Designing a minibinder against a phage integrase SAM-like domain-containing protein

The target is a phage integrase SAM-like domain-containing protein, possibly just one domain of it: MIYNPNKEIDVQNAITRLKWLVSNKKIFEIKQKREKRSIAQNSYLHLILSWFGLQTGYTLQEVKQEIFKKHVNPELFYEGDKNGVVTIQKWLSTSDLNTQEMTLAIDKFRDFASKEAGIYLPEPKDLAMLQDIEIEISKQSSKQYL

The starting design is a 66-residue minibinder: DIVEDIYERMLRQVERFLDSPVGRRYFGPDGKDRLRELERRMGRPEMMRFLTIMITLMRALIARAQ

Predicted structure:
């Protein structure tokens, strides 16, 4: 259970839960919930990349690596070449971007999808459409497409 | 070219559907041939929009057939 200390009701519920666990001699663990850049943003990214892949016949990883990062957003993800006998390109992970950078990357990808593929990728607020997409992806998640 | 590869994959999906039993039921045995004729007449942007409509429609038709 996650408690937000900026909400008084959550503070009271956390205290109540702790007292119950102690009184009933339950084994428990307390962890600080660390603020992630965006858990919801990562889930949203997964859905729109998967939907694009389903519409186009690419796998999720192909969409993520070859289209989202390398084609649409090279300026955000390309780290540079490694020196040596062989030149190796280095590409950042999506987890390496902050929330603002990822928002820019997503906006560019949605624009690319619309203009070049004719695919509408919903905004994060379009919860009904995102739910429909999630359901459709789940039907196909065990299949491999070429 | 990534954009060209996207187009070819979308086209291939619609062609496979039109050759399928469900596709033949809704669009007849000539569906694939008519798609290719349309491709020859349409510009690329219009054809891309048509393919996205078809892909959306084919998923709904496949679901109804099950």
């Amino acid at each position: 259970m996650i408690y937000n200390p900026n909400k008084e009701i959550d503070v009271q519920n956390a205290i109540t839960r702790l007292k119950w666990l102690v009184s009933n001699k339950k084994i428990f663990e307390i962890k600080q919930k660390r603020e992630k850049r965006s858990i919801a943003q990562n889930s949203y990214l997964h859905l729109i990349l998967s939907w694009f892949g389903l519409q186009t016949g690419y796998t999720l990883q192909e969409v993520k690596q070859e289209i989202f990062k390398k084609h649409v957003n090279p300026e955000l993800f390309y780290e540079g070449d490694k020196n040596g006998v062989v030149t190796i390109q280095k590409w950042l992970s999506t987890s390496d971007l902050n929330t603002q950078e990822m928002t820019l990357a997503i906006d560019k990808f949605r624009d690319f999808a619309s203009k070049e593929a004719g695919i509408y990728l919903p905004e994060p607020k379009d919860l009904a459409m995102l739910q429909d997409i999630e359901i459709e992806i789940s039907k196909q998640s065990s299949k491999q497409y070429l | 070219d990534i954009v060209e590869d996207i187009y070819e994959r979308m086209l291939r999906q619609v062609e496979r559907f039109l050759d399928s039993p469900v596709g033949r039921r809704y669009f007849g045995p000539d569906g694939k041939d008519r798609l290719r004729e349309l491709e020859r007449r349409m510009g690329r942007p219009e054809m891309m929009r048509f393919l996205t409509i078809m892909i959306t429609l084919m998923r709904a038709l496949i679901a109804r057939a099950q």

Every structure and every effect on binding described here is a model's prediction, presumably a reasonable guess, and none has been measured.

1. I6->E is predicted to be severely damaging. In the starting design, our first baseline, I6 on the binder's first helix nestles against the target's F52, T56, Y58, I67 and F112. The model cannot place the mutant on the target with confidence. A likely reason is that glutamate brings a charge into a mostly hydrophobic pocket, where it would have to shed water with little in return.

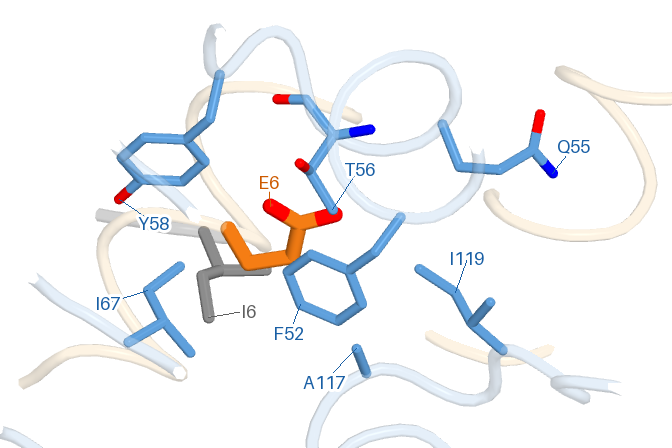
I6->E overlaid on the baseline pose near target F52, Y58 and I67, with the old side chain in gray, the new one in orange and target residues in blue. Each close-up shows one of several predicted models, with close polar atoms joined by dashes; the text goes by what most predictions agree on, which may be fewer bonds.

2. Q13->K leaves predicted binding about where it was. The glutamine, also on helix 1, forms a hydrogen bond to the backbone of target Q55, while the lysine forms one to the backbone of target L146. This looks like an even trade, and the baseline stays as it is.

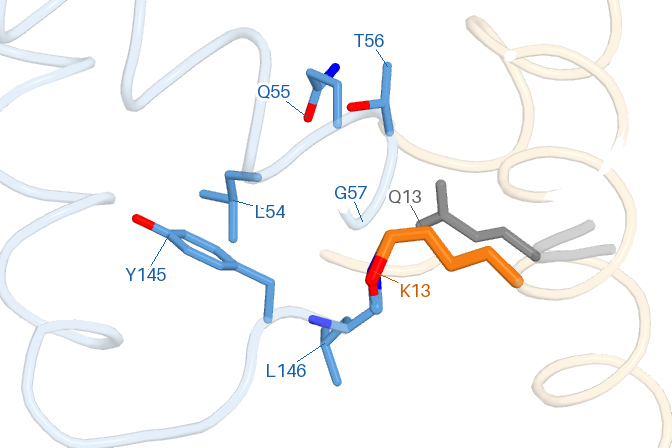
Q13->K with target Q55, T56 and L146.

3. With I2->H, the design is expected to be a much weaker binder. I2 sits at the start of helix 1 and rests against target I67 and H71, whereas the mutant has no reliable bound arrangement. Histidine is flatter and more polar than isoleucine, so it probably makes a poor substitute in this nonpolar contact.

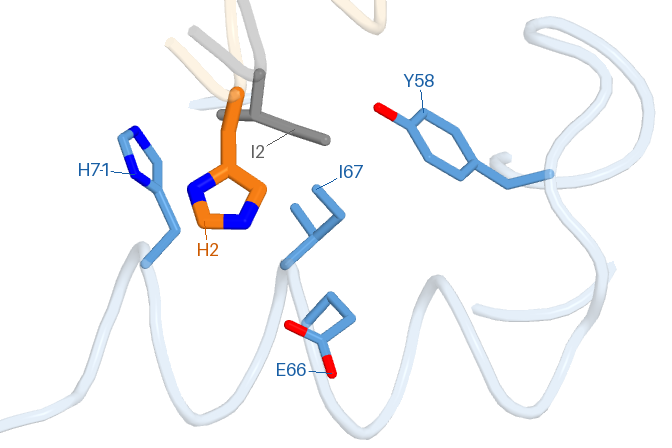
I2->H beside target I67 and H71.

4. R9->M + R59->A is strongly disfavored by the calculation. On helix 1, R9 hydrogen-bonds to the backbone of target G57, lies against Y58 and forms a salt bridge with E62. On helix 4, R59 touches target L54 and E136 and hydrogen-bonds to Q55 and the L54 backbone. Neither new side chain can supply those polar bonds, and the model finds no convincing complex. Since the mutations come together, we cannot divide the blame between them.

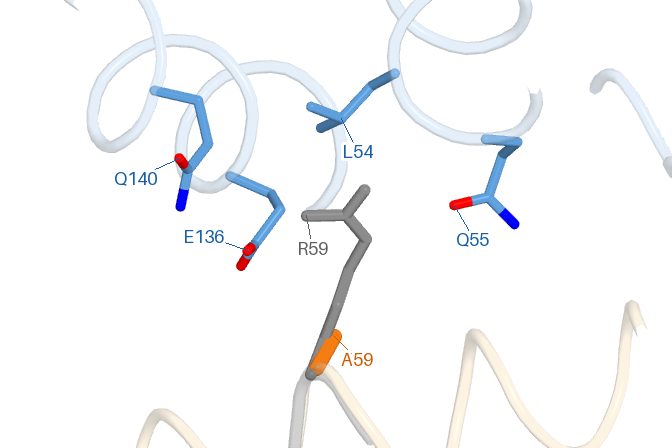
R59->A overlaid on the baseline pose, with target L54, Q55 and E136.

5. R9->Q on its own makes the design less likely to bind, by the model. Arginine's contacts with target G57, Y58 and E62 give way to an uncertain placement of the binder. Glutamine can still donate hydrogen bonds, but it is shorter and uncharged, which suggests that polarity alone is not enough here.

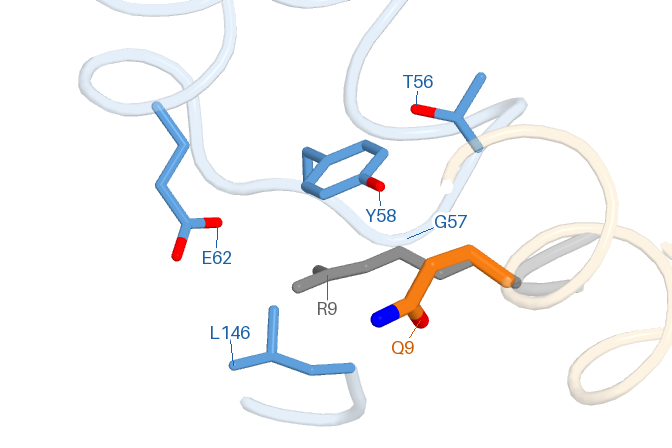
R9->Q near target G57, Y58 and E62.

6. The calculation comes down heavily against I2->F. As with histidine, the model loses confidence in how the binder docks once the isoleucine against target I67 and H71 is gone. Phenylalanine is thoroughly hydrophobic, so the two results together point to shape: this spot seems to suit a branched aliphatic side chain better than a ring.

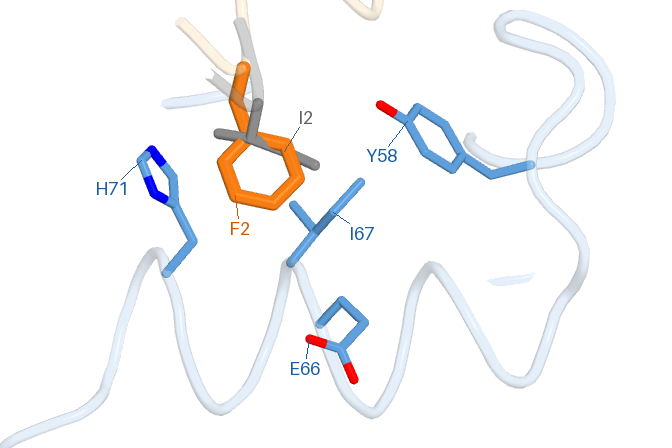
I2->F with target Y58, I67 and H71.

7. I6->G is expected to give a far weaker binder. Glycine removes the side chain that fills the pocket around target F52, Y58, I67 and F112, and no dependable pose emerges. There is no new charge this time, so an empty pocket may be harmful in itself. Glycine also tends to destabilize helices, which could add to the cost.

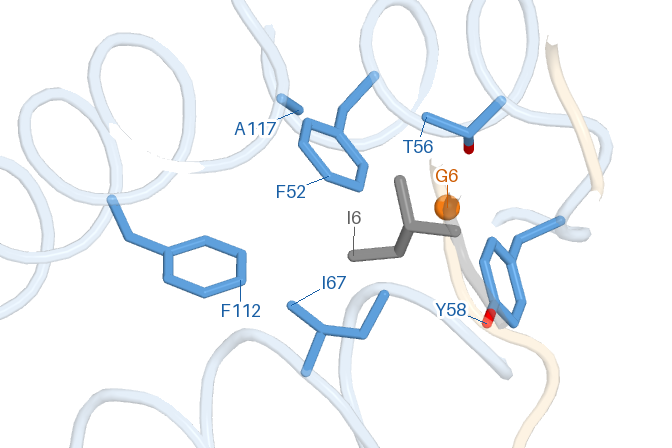
I6->G overlaid on the baseline pose, among target F52, Y58, I67 and F112.

8. M48->S is predicted to be highly advantageous. Position 48 on helix 4 touches target A117 both as methionine and as serine. Elsewhere, binder M10 gains a contact with A117, while I6 loses its contact with target T56 and R9 its salt bridge to E62. The smaller residue may let the binder settle more comfortably, though the contacts do not really explain so large a gain. This mutant becomes the baseline.

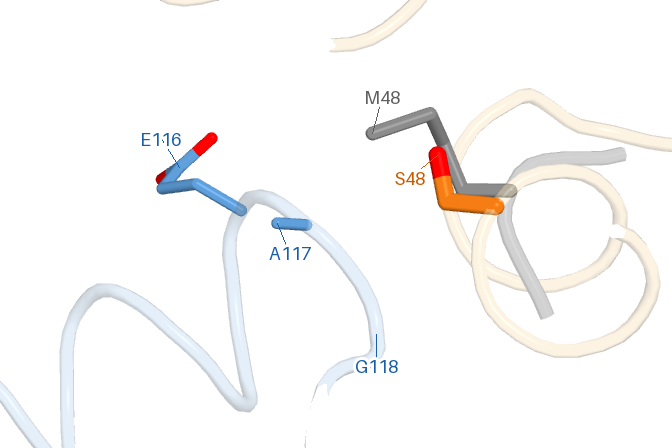
M48->S next to target E116, A117 and G118.

9. D5->M is predicted to be tolerated, with no clear gain or loss. The aspartate on helix 1 hydrogen-bonds to target Y58, which the methionine only grazes. Binder I6 exchanges its contact with Y58 for one with target T56, and R9 now leans on target T56 and G57. The hydrogen bond appears dispensable, or perhaps the new packing makes up for it. The baseline keeps D5.

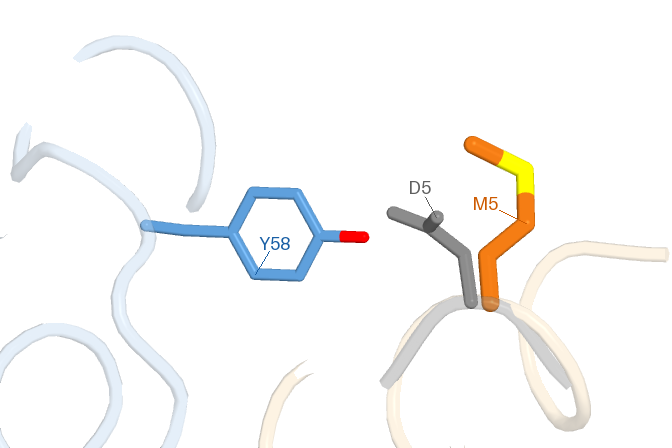
D5->M beside target Y58.

10. Q13->K, now added to the design carrying S48, is favored by the calculation. In this baseline the glutamine hydrogen-bonds to the backbone of target Q55 and T56, while the lysine lies against Q55 instead. Its long hydrocarbon stem may suit that surface, but the contacts offer no clear explanation. The same mutation was neutral in mutant 2, so its value seems to depend on the rest of the design. K13 joins S48 in the baseline.

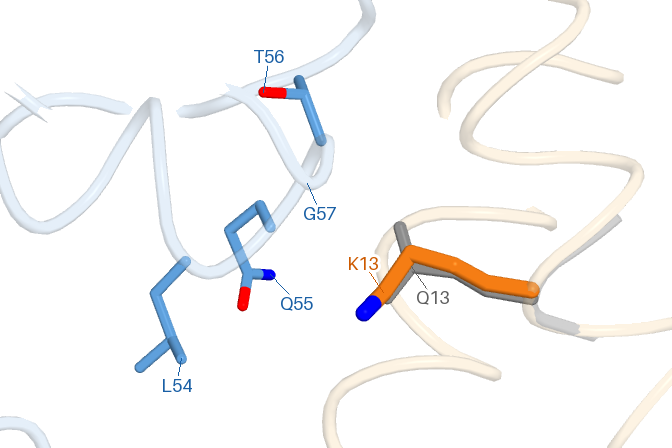
Q13->K with target L54, Q55, T56 and G57.

11. By the model, R59->K makes the design far less likely to bind. The arginine now packs against target L54, hydrogen-bonds to Q55 and forms a salt bridge with E136. Lysine keeps a hydrogen bond to Q55 and adds one to the L54 backbone, but loses both the packing and the salt bridge. Positive charge alone is apparently insufficient, perhaps because arginine's longer reach and broad guanidinium group let it serve all these partners at once.

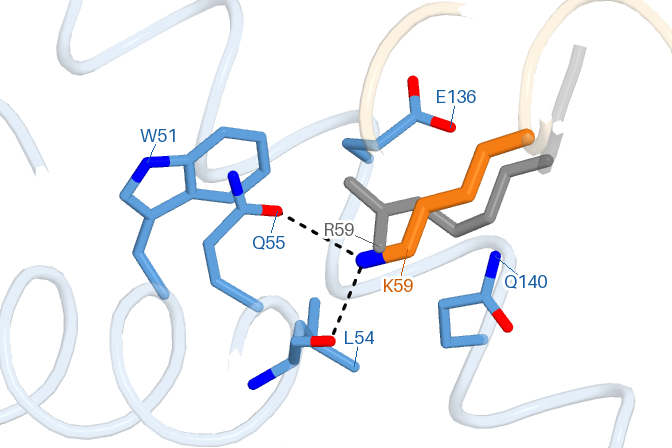
R59->K among target L54, Q55 and E136.

12. M10->L makes little difference to the prediction. The methionine on helix 1 contacts target T56 and I119, and leucine keeps only T56. Meanwhile, binder I6 picks up target A117, and K13 swaps its packing on Q55 for a hydrogen bond to the L54 backbone. Either hydrophobic side chain seems adequate, and M10 stays in the baseline.

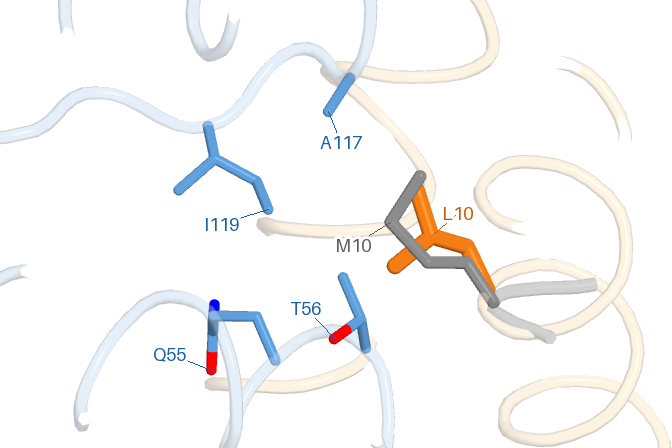
M10->L near target T56, A117 and I119.

13. R9->W + R49->N is predicted to be very damaging. In the baseline, R9 hydrogen-bonds to the backbone of target G57 and lies on Y58, while R49 on helix 4 rests on target G118. The mutant cannot be docked with any certainty. A bulky tryptophan may struggle to reproduce arginine's backbone bond, in keeping with the earlier losses at position 9, but the shorter side chain at 49 could also contribute.

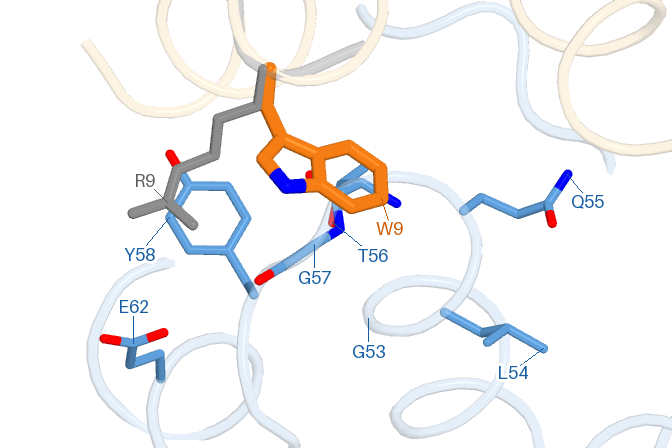
R9->W overlaid on the baseline pose, with target G57, Y58 and E62.

14. R59->Y is expected to yield a weaker binder. Tyrosine packs against target L54 and Q140 and hydrogen-bonds to the L54 backbone, but gives up arginine's bonds to Q55 and E136. The penalty is milder than for lysine, possibly because the ring preserves the packing on L54. Both replacements lose the E136 salt bridge, which suggests that it matters.

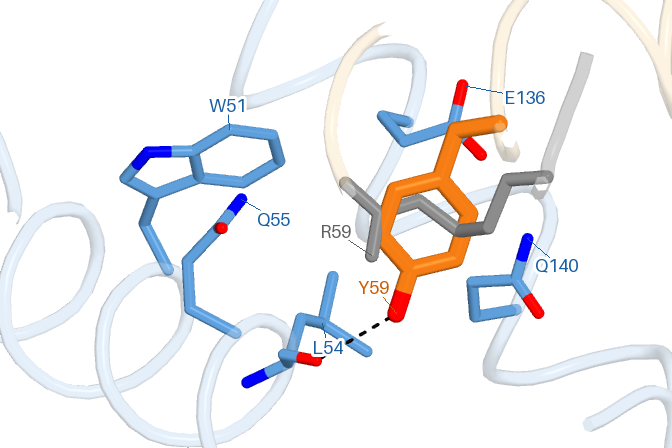
R59->Y with target L54, Q55, E136 and Q140.

15. I6->A is sharply disfavored by the calculation. Isoleucine's packing against target F52, Y58, I67 and F112 disappears, leaving a backbone hydrogen bond to Y58. Alanine is uncharged and well suited to helices, so this is the clearest sign that the pocket needs hydrophobic bulk, which glutamate and glycine also fail to provide.

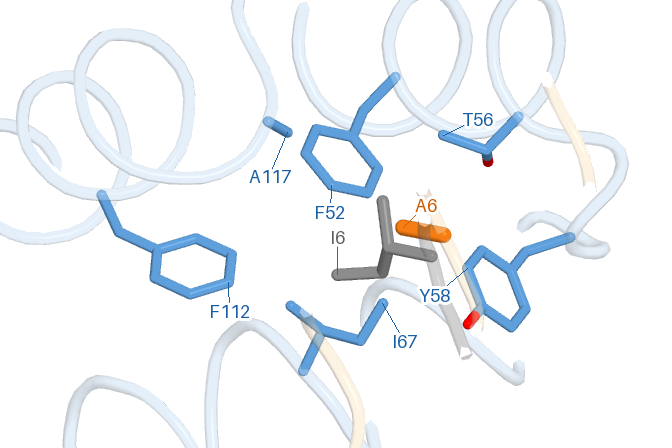
I6->A among target F52, Y58, I67 and F112.

16. With T52->N + A63->E, both on helix 4, the design is expected to be a stronger binder. Binder T52 hydrogen-bonds to the backbone of target G118 and touches I119. Asparagine keeps these contacts, packs on G118 as well, and adds hydrogen bonds to target Q55, including one through the backbone. A63 has no consistent partner, whereas glutamate forms a salt bridge with target K139. Either addition could account for the gain, as neither is tested alone. Both are carried forward.

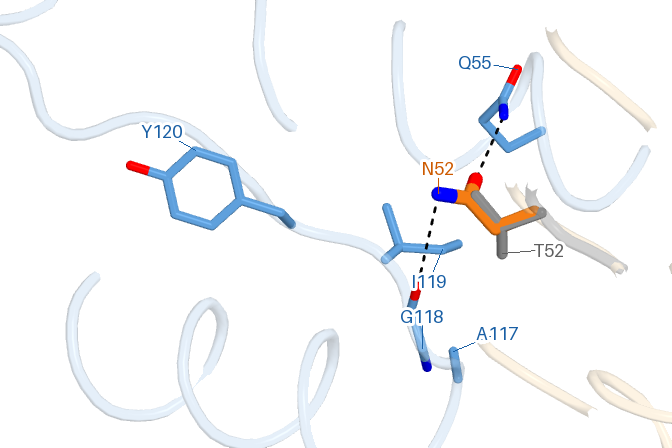
T52->N with target Q55, G118 and I119.

The best design overall combines Q13->K + M48->S + T52->N + A63->E. It has a confidently modelled interface and is predicted to be a much stronger binder than the starting design.

Its sequence is: DIVEDIYERMLRKVERFLDSPVGRRYFGPDGKDRLRELERRMGRPEMSRFLNIMITLMRALIERAQ

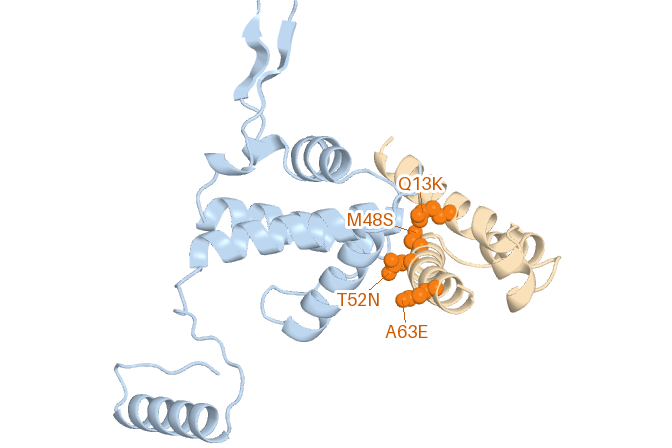
The final complex, with the target in pale blue, the binder in pale orange and the side chains that differ from the start as orange spheres.

So what does this target want from a binder? On helix 1, the predictions favor branched hydrophobic side chains: I6 in the pocket formed by target F52, Y58, I67 and F112, and I2 against target Y58, I67 and H71. They disfavor small or acidic residues at 6, and histidine or phenylalanine at 2. Arginine is preferred at 9, where it meets the target's G57 backbone and Y58, although its salt bridge to E62 appears optional. Positions 5 and 10 are more forgiving, and lysine at 13 helps in the design that already has S48.

On helix 4, the predictions favor small serine over methionine at 48, facing target A117. They also favor arginine at 59, where it engages target W51, L54, Q55 and E136, and they count against both lysine and tyrosine there. Finally, they support a pair of polar additions: asparagine at 52, linking target Q55 and G118, together with glutamate at 63, opposite target K139.